Burying a greasy side chain is favorable, but burying a charge without a partner is costly, and this site sets the two side by side. It is a mostly helical surface of the acyl carrier protein from Eisenbacteria bacterium, where hydrophobic residues lie among charged, largely acidic ones. The binder is a nanobody. All structures and binding effects described here come from computation, not from laboratory measurement.

The target sequence is MDDVLTQQVFSALAKVKPGVGEGLTAERTLESLGLDSLDTITLLFELEDQVGVSIPDEEARSARTVGDVIECIRRLKRVVAAGP

The starting nanobody is QVQLVESGGGLVQAGGSLRLACIASGRTFGLTIMAWFRQAPGKEREFVAAIRPRGRSTYYGESVKGRFTISRDNAKNTVYLQMNRLKPEDTAVYFCAAALRGQYRSGGDGFERFWGQGTQVTVSS

Folding the sequences together gives this model.
Amino acid sequence: MDDVLTQQVFSALAKVKPGVGEGLTAERTLESLGLDSLDTITLLFELEDQVGVSIPDEEARSARTVGDVIECIRRLKRVVAAGP
Amino acid sequence: QVQLVESGGGLVQAGGSLRLACIASGRTFGLTIMAWFRQAPGKEREFVAAIRPRGRSTYYGESVKGRFTISRDNAKNTVYLQMNRLKPEDTAVYFCAAALRGQYRSGGDGFERFWGQGTQVTVSS
């Protein structure tokens, strides 16, 4: 939880839903944080702006928890960094 | 403030196509997302599609992916929803929605959300 990416995701969540920052853990579901569908899409776009990766539609639809989002972005950044 | 006005709804036969438009006006600088939602009678509002006003990222609801296409014309502050291979279950009031990134102030950050009045789409069998 101390890595930069985790903090970036937590920061984006707090921007999309002010007041959500207390009690954030990777195990929290996006639904339990009170995010509706518009909030969720807003979060995805905010994360693309902050971390520079585009989250594929299928992965966005399958993410259920904050941890799912973090791991999805970590995987995407690793692929970009590895190159061919 | 931002106002959203939908147009292009109507009655169409199953298998047909329809194109919705949503025009944003007012203080549209800073919009981060425009989206379509729909609501059939007695059902919860359902996400249909979203697009970033700047950039190319799009997302689709599972029930419409492959049939609907969202696009934008930034010069007109307009977002379109091209609906192909329409089915009776696509019958709903379609709402345009937008989010605007708020300015930093004492008390926190957030996104201000705007909704249009809706346009009826009816797909007959």
């Amino acid at each position: 939880m101390d890595d930069v990416l985790t903090q970036q995701v937590f920061s984006a969540l707090a921007k999309v839903k002010p007041g959500v920052g207390e009690g954030l853990t990777a195990e929290r579901t996006l639904e339990s944080l009170g995010l509706d569908s518009l909030d969720t899409i807003t979060l995805l776009f905010e994360l693309e702006d902050q971390v520079g990766v585009s989250i594929p539609d299928e992965e966005a639809r399958s993410a259920r928890t904050v941890g799912d989002v973090i791991e999805c972005i970590r995987r995407l950044k690793r692929v970009v960094a590895a190159g061919p | 403030q931002v106002q959203l006005v939908e147009s292009g709804g109507g009655l169409v036969q199953a298998g047909g196509s329809l194109r919705l438009a949503c025009i944003a006006s007012g203080r549209t600088f800073g919009l981060t997302i425009m989206a379509w939602f729909r609501q059939a009678p007695g059902k919860e509002r359902e996400f249909v599609a979203a697009i970033r006003p700047r950039g190319r990222s799009t997302y689709y609801g599972e029930s419409v992916k492959g049939r609907f296409t969202i696009s934008r014309d930034n010069a007109k502050n307009t977002v379109y929803l091209q609906m192909n291979r329409l089915k009776p279950e696509d019958t709903a009031v379609y709402f345009c929605a937008a989010a605007l990134r708020g300015q930093y102030r004492s008390g926190g950050d957030g996104f201000e959300r705007f909704w249009g009045q809706g346009t009826q789409v009816t797909v007959s069998s």

Numbering runs sequentially along each chain, not by an antibody scheme. Every change is to the binder, and each mutant is compared with the parent sequence, the best design so far.

Is the Y59->W, F111->S mutant predicted to strengthen or weaken binding? It is predicted to weaken it. In the parent sequence, Y59 of CDR2 rests on target I41, L44, F45 and D57 and hydrogen-bonds to E48 and the I55 backbone, while F111 of CDR3 covers target K15, V16 and T42. The mutant cannot be placed reliably. Tryptophan may be too bulky, serine too small, or both.

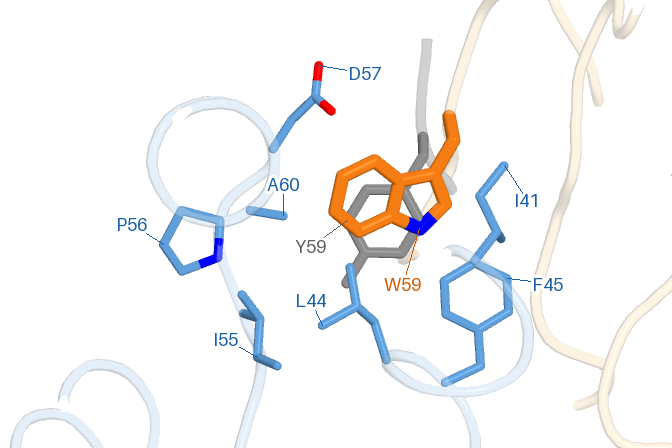
Y59->W near target I41, L44 and F45, with the old side chain gray, the new one orange and target residues blue. Only one of the repeated predictions is pictured each time, with dashes for its possible hydrogen bonds; the discussion ignores those that don't recur across predictions.

If we make A50->V and G110->D, do we lose predicted affinity? Yes, it falls. A50 in CDR2 only grazes target I41, and G110 in CDR3 grazes target K15 and P18. No dependable complex emerges, and such light contacts do not explain why, though valine could crowd the interface.

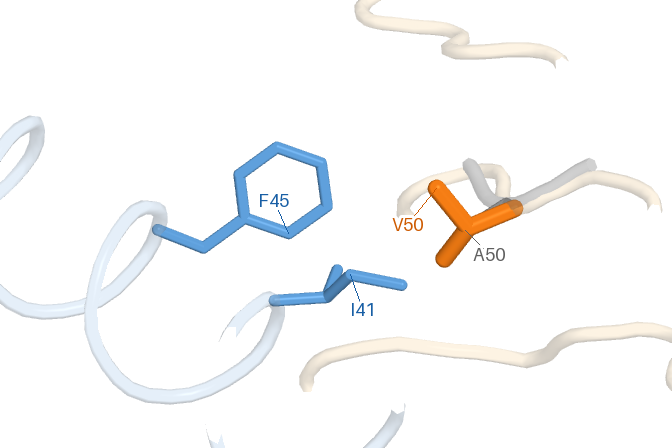
A50->V beside target I41 and F45.

Do T32->Y, Y59->K and R113->V improve modelled binding, or are they a liability? Together they are a liability, and the binding mode becomes uncertain. T32 in CDR1 has little to lose, merely brushing target F45. But lysine puts a charge where the ring of Y59 meets hydrophobic residues, and valine cannot make the salt bridges from R113 in CDR3 to target D36 and D39. Either could be responsible.

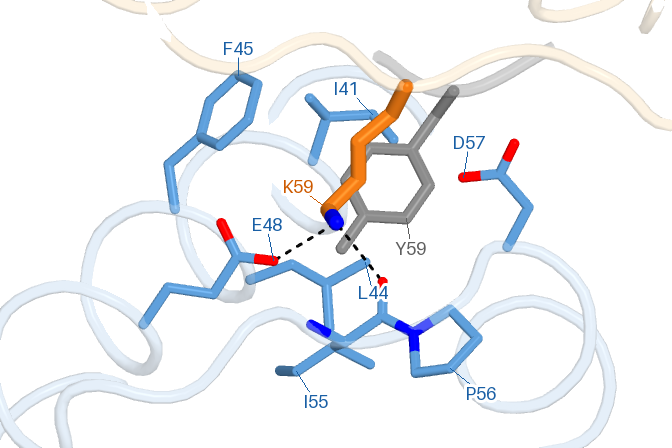
Y59->K among target I41, L44, F45 and E48.

Is the interaction likely to be reinforced by A50->F, Y104->F and F111->I? No, it is predicted to be severely undermined, with no trustworthy arrangement of the pair. Y104 in CDR3 has no stable contact to give up. More plausibly, a ring at 50 is too large beside target I41, or isoleucine covers target K15, V16 and T42 less well than F111.

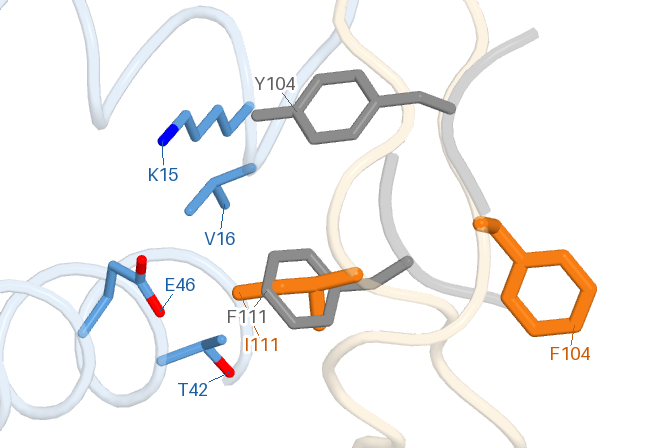
F111->I and Y104->F, with target K15, V16, T42 and E46.

What is the expected binding outcome of A50->F, R52->V and Y59->L? Probably greatly diminished binding, again without a reliable structure. R52 in CDR2 lies against target F45, hydrogen-bonds to its backbone and pairs with target E48 and D49. Valine lacks that reach and charge, leucine removes the ring at 59, and position 50 is enlarged again, so the blame cannot be apportioned.

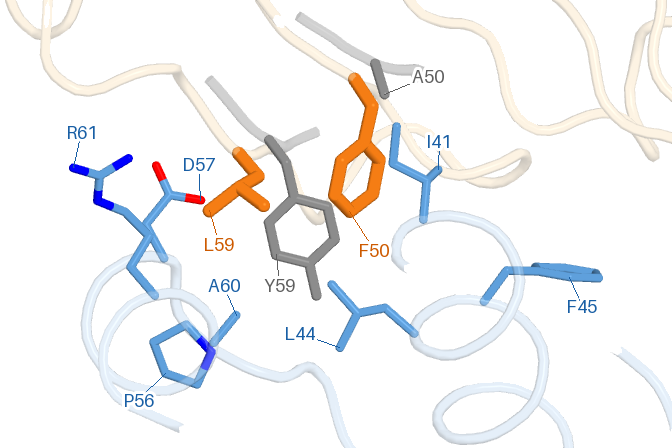
Y59->L and A50->F near target I41, L44 and F45.

Do Y104->D, D109->E and R113->S reduce predicted binding? Yes, they reduce it. The longer E109 in CDR3 forms a salt bridge with target K15, and position 104 stays out of contact. S113, however, loses the bridges to target D36 and D39 and most of the packing on L38, which seems the likeliest cost.

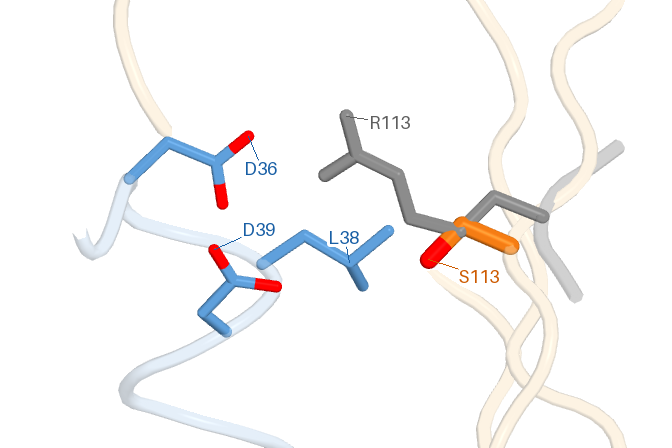
R113->S opposite target D36, L38 and D39.

Is the S57->R, Y59->F, D109->E mutant predicted to strengthen or weaken binding? It is predicted to strengthen it, and becomes the parent sequence. In CDR2, S57 touches target F45 and hydrogen-bonds to E48. R57 keeps the F45 contact, forms salt bridges with target E48 and D57, and takes over the hydrogen bond from Y59 to the target's I55 backbone. F59, lacking a hydroxyl, retains its packing and adds target A60 and R61. E109 again pairs with target K15. These gains appear to outweigh lost bridges from binder K65 to target D57 and binder R101 to target D49.

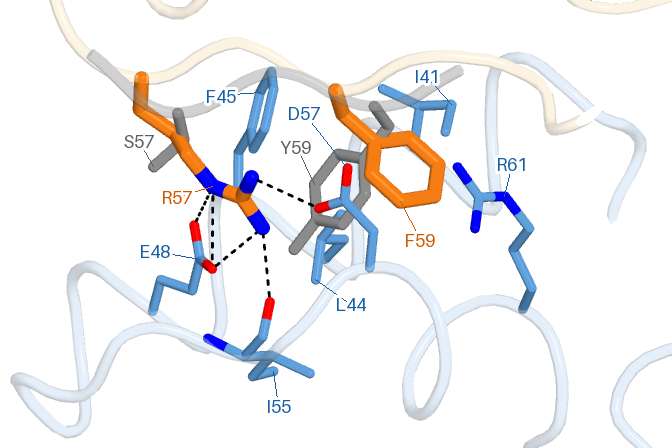
Y59->F and S57->R with target F45, E48, I55 and D57.

If we make I33->E, R57->W and F59->W, do we lose predicted affinity? Yes, it falls steeply, and the nanobody finds no convincing placement. I33 in CDR1 sits on target T42 and F45, a poor setting for a carboxylate. W57 cannot form the arginine's salt bridges, and W59 may again be oversized.

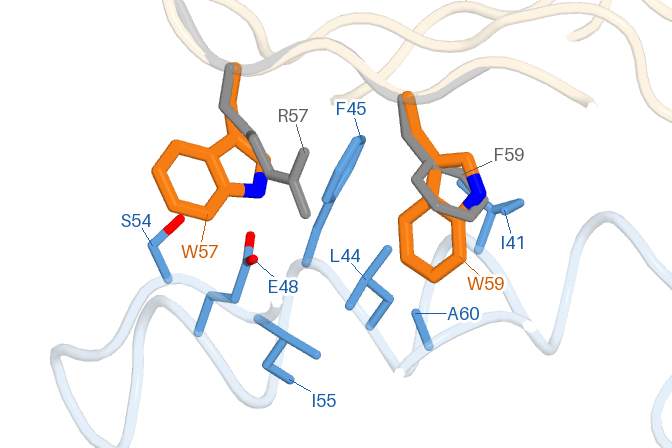
F59->W and R57->W, laid onto the earlier design's pose, near target F45, E48 and I55.

Do Y104->L and G110->Y improve modelled binding, or are they a liability? Neither; they are about neutral and are not kept. In this parent sequence Y104 reaches target P18 and the K15 backbone, contacts that leucine drops, while Y110 only skims the same residues. This edge of the interface seems to contribute little.

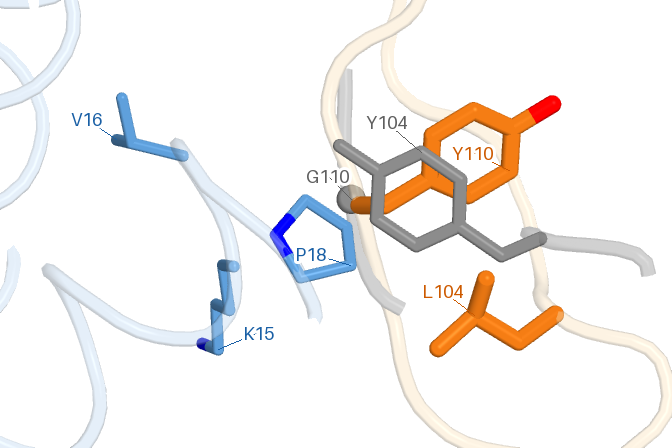
G110->Y and Y104->L beside target K15, V16 and P18.

Is the interaction likely to be reinforced by R52->K and G110->Y? Yes, it is predicted to be reinforced, and both changes carry forward. Like arginine, K52 lies on target F45 and pairs with E48 and D49, while Y110 hardly meets target K15. Binder E109 even comes near the like-charged target E46, so the contacts do not account for the gain.

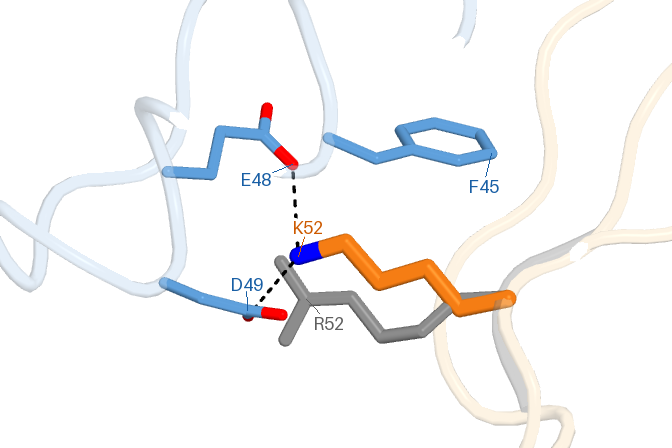
R52->K with target F45, E48 and D49.

What is the expected binding outcome of A99->V? Probably improved binding, and this mutant becomes the parent sequence. A99 in CDR3 scarcely reaches target T42, whereas valine packs against target L38, plausibly filling a hydrophobic gap. An unfavorable approach of binder R101 to target K15 also disappears, as does the packing of binder E109 on K15. Made alone, this change earns the credit.

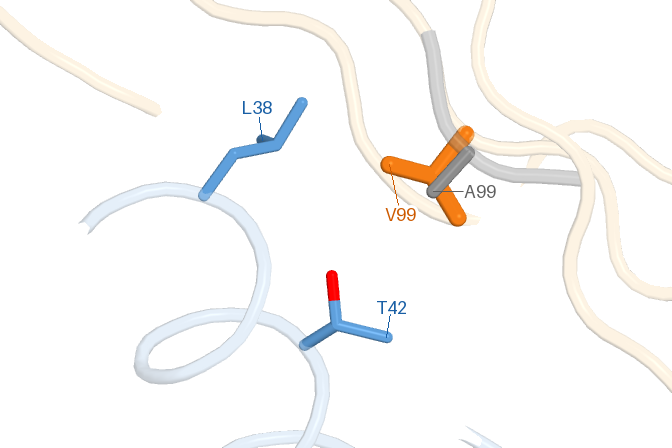
A99->V near target L38 and T42.

Do I33->A, L100->V and E112->D reduce predicted binding? No, binding holds, and the parent sequence stays. A33 keeps target F45 but lets go of I41 and T42, while CDR3 positions 100 and 112 make no lasting contact before or after. New packing by binder A97 on target L38 and binder E109 on target K15 may compensate.

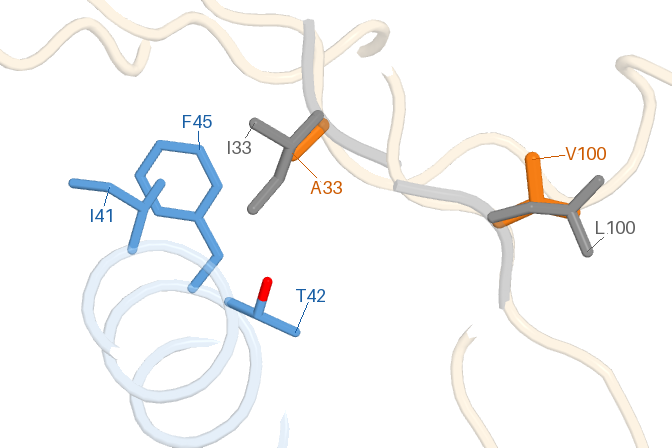
I33->A and L100->V, with target I41, T42 and F45.

Is the A97->V, R101->K, F111->W mutant predicted to strengthen or weaken binding? It is predicted to weaken it. Locally these CDR3 changes look reasonable: V97 packs on target L38, K101 preserves the salt bridge to target E46, and W111 gains a backbone hydrogen bond to target K15 while losing E46. Elsewhere, binder I33, F37 and W115 lose their contacts with target I41, S37 and L38, respectively, suggesting that the added bulk displaces neighbors.

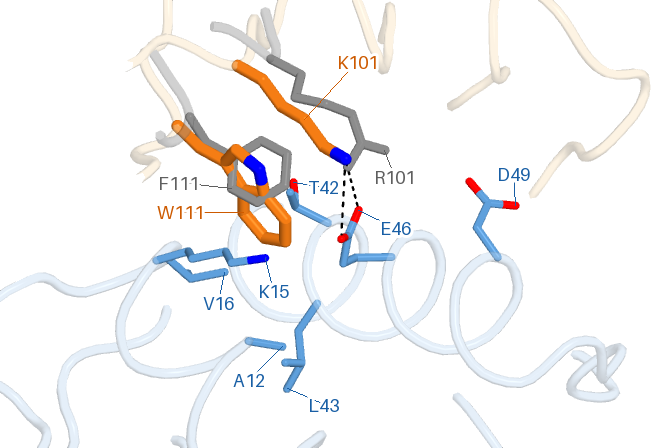
F111->W and R101->K near target K15, V16, T42 and E46.

If we make R101->Y, F111->S and R113->L, do we lose predicted affinity? Yes, a great deal. Y101 trades the salt bridge with target E46 for a hydrogen bond to its backbone, S111 loses hold of the target, and L113 keeps target L38 but not D36 or D39. The bridge from binder E109 to target K15 goes too. CDR3 apparently cannot spare so many anchors at once.

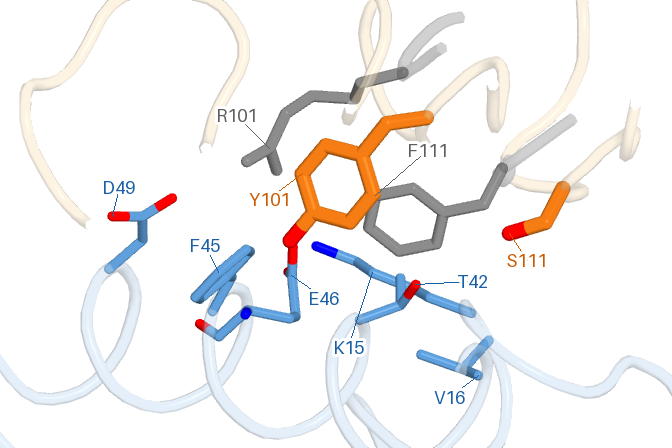
R101->Y and F111->S with target K15, V16, T42 and E46.

Do R57->T and F59->Y improve modelled binding, or are they a liability? They are a liability. Y59 recovers its hydrogen bonds to target E48 and the I55 backbone, but T57 only rests on target F45, giving up the arginine's polar contacts. Even with binder K52 and K65 picking up target E48 and D57, the R57 and F59 pairing appears to serve this patch better.

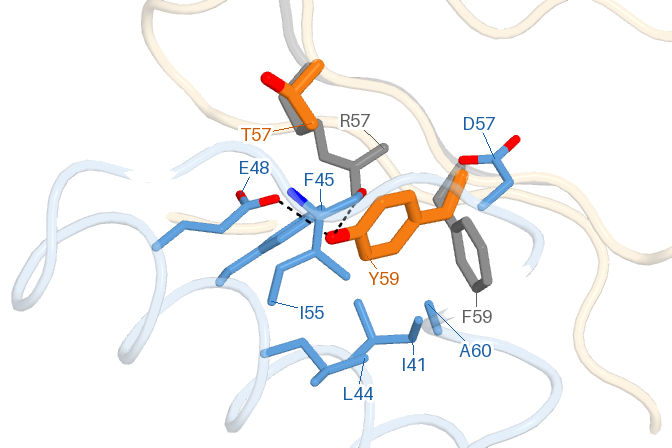
F59->Y and R57->T near target F45, E48, I55 and D57.

Is the interaction likely to be reinforced by T32->F, P53->W and Y104->D? Yes, the prediction is for reinforcement, and all three are kept. T32 has no steady partner here, but F32 spreads across target T42, F45 and E46. Positions 53, in CDR2, and 104 stay clear of the target, so the ring at 32 is the likely contributor, although it is not tested alone.

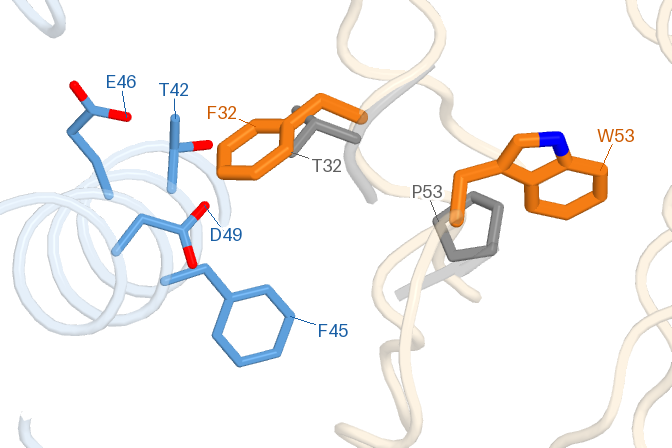
T32->F and P53->W with target T42, F45, E46 and D49.

What is the expected binding outcome of G30->D and Q103->R? Probably diminished binding, so neither is kept. Position 30 in CDR1 and position 103 in CDR3 have no persistent contact before or after. Yet binder F32 leaves target T42 and F45, and binder I33 leaves target I41, despite new contacts from binder K52 and W53. Replacing the flexible glycine may reshape CDR1.

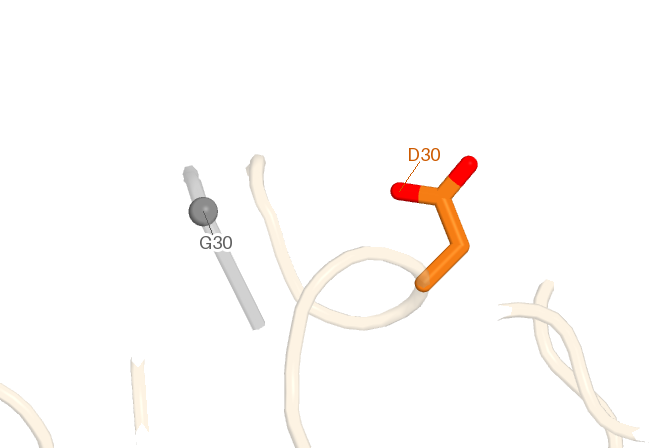
G30->D, with the old binder laid onto the new pose and no target residue close enough to draw.

The best design therefore carries T32->F, R52->K, P53->W, S57->R, Y59->F, A99->V, Y104->D, D109->E and G110->Y. It is predicted to bind far better than the starting nanobody, with a confidently modelled interface.

Its sequence is QVQLVESGGGLVQAGGSLRLACIASGRTFGLFIMAWFRQAPGKEREFVAAIKWRGRRTFYGESVKGRFTISRDNAKNTVYLQMNRLKPEDTAVYFCAAVLRGQDRSGGEYFERFWGQGTQVTVSS

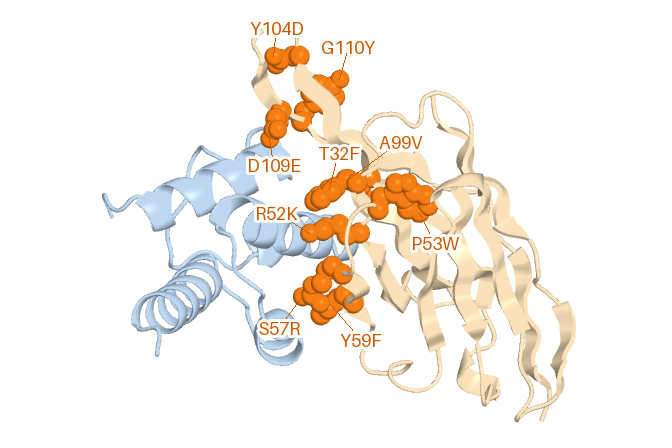
The final complex, with the target pale blue, the binder pale orange and side chains that differ from the start as orange spheres.

For this target, the predictions favor hydrophobic cover for L38, I41, L44 and F45, ringed by complementary charges. On the binder, that means phenylalanines at 32 and 59 around target F45, valine at 99 against target L38, and phenylalanine at 111 over target K15, V16 and T42. Binder K52, R57, R101 and R113 supply long, positive side chains for target D36, D39, E46, E48, D49 and D57, while binder E109 answers target K15.

The predictions argue against enlarging binder A50, putting tryptophan or a non-aromatic residue at 59, placing an acid at 33, replacing F111, or removing the positive charge at 52, 57, 101 or 113. Each warning comes from combined changes, so it marks a risk without establishing an individual cause.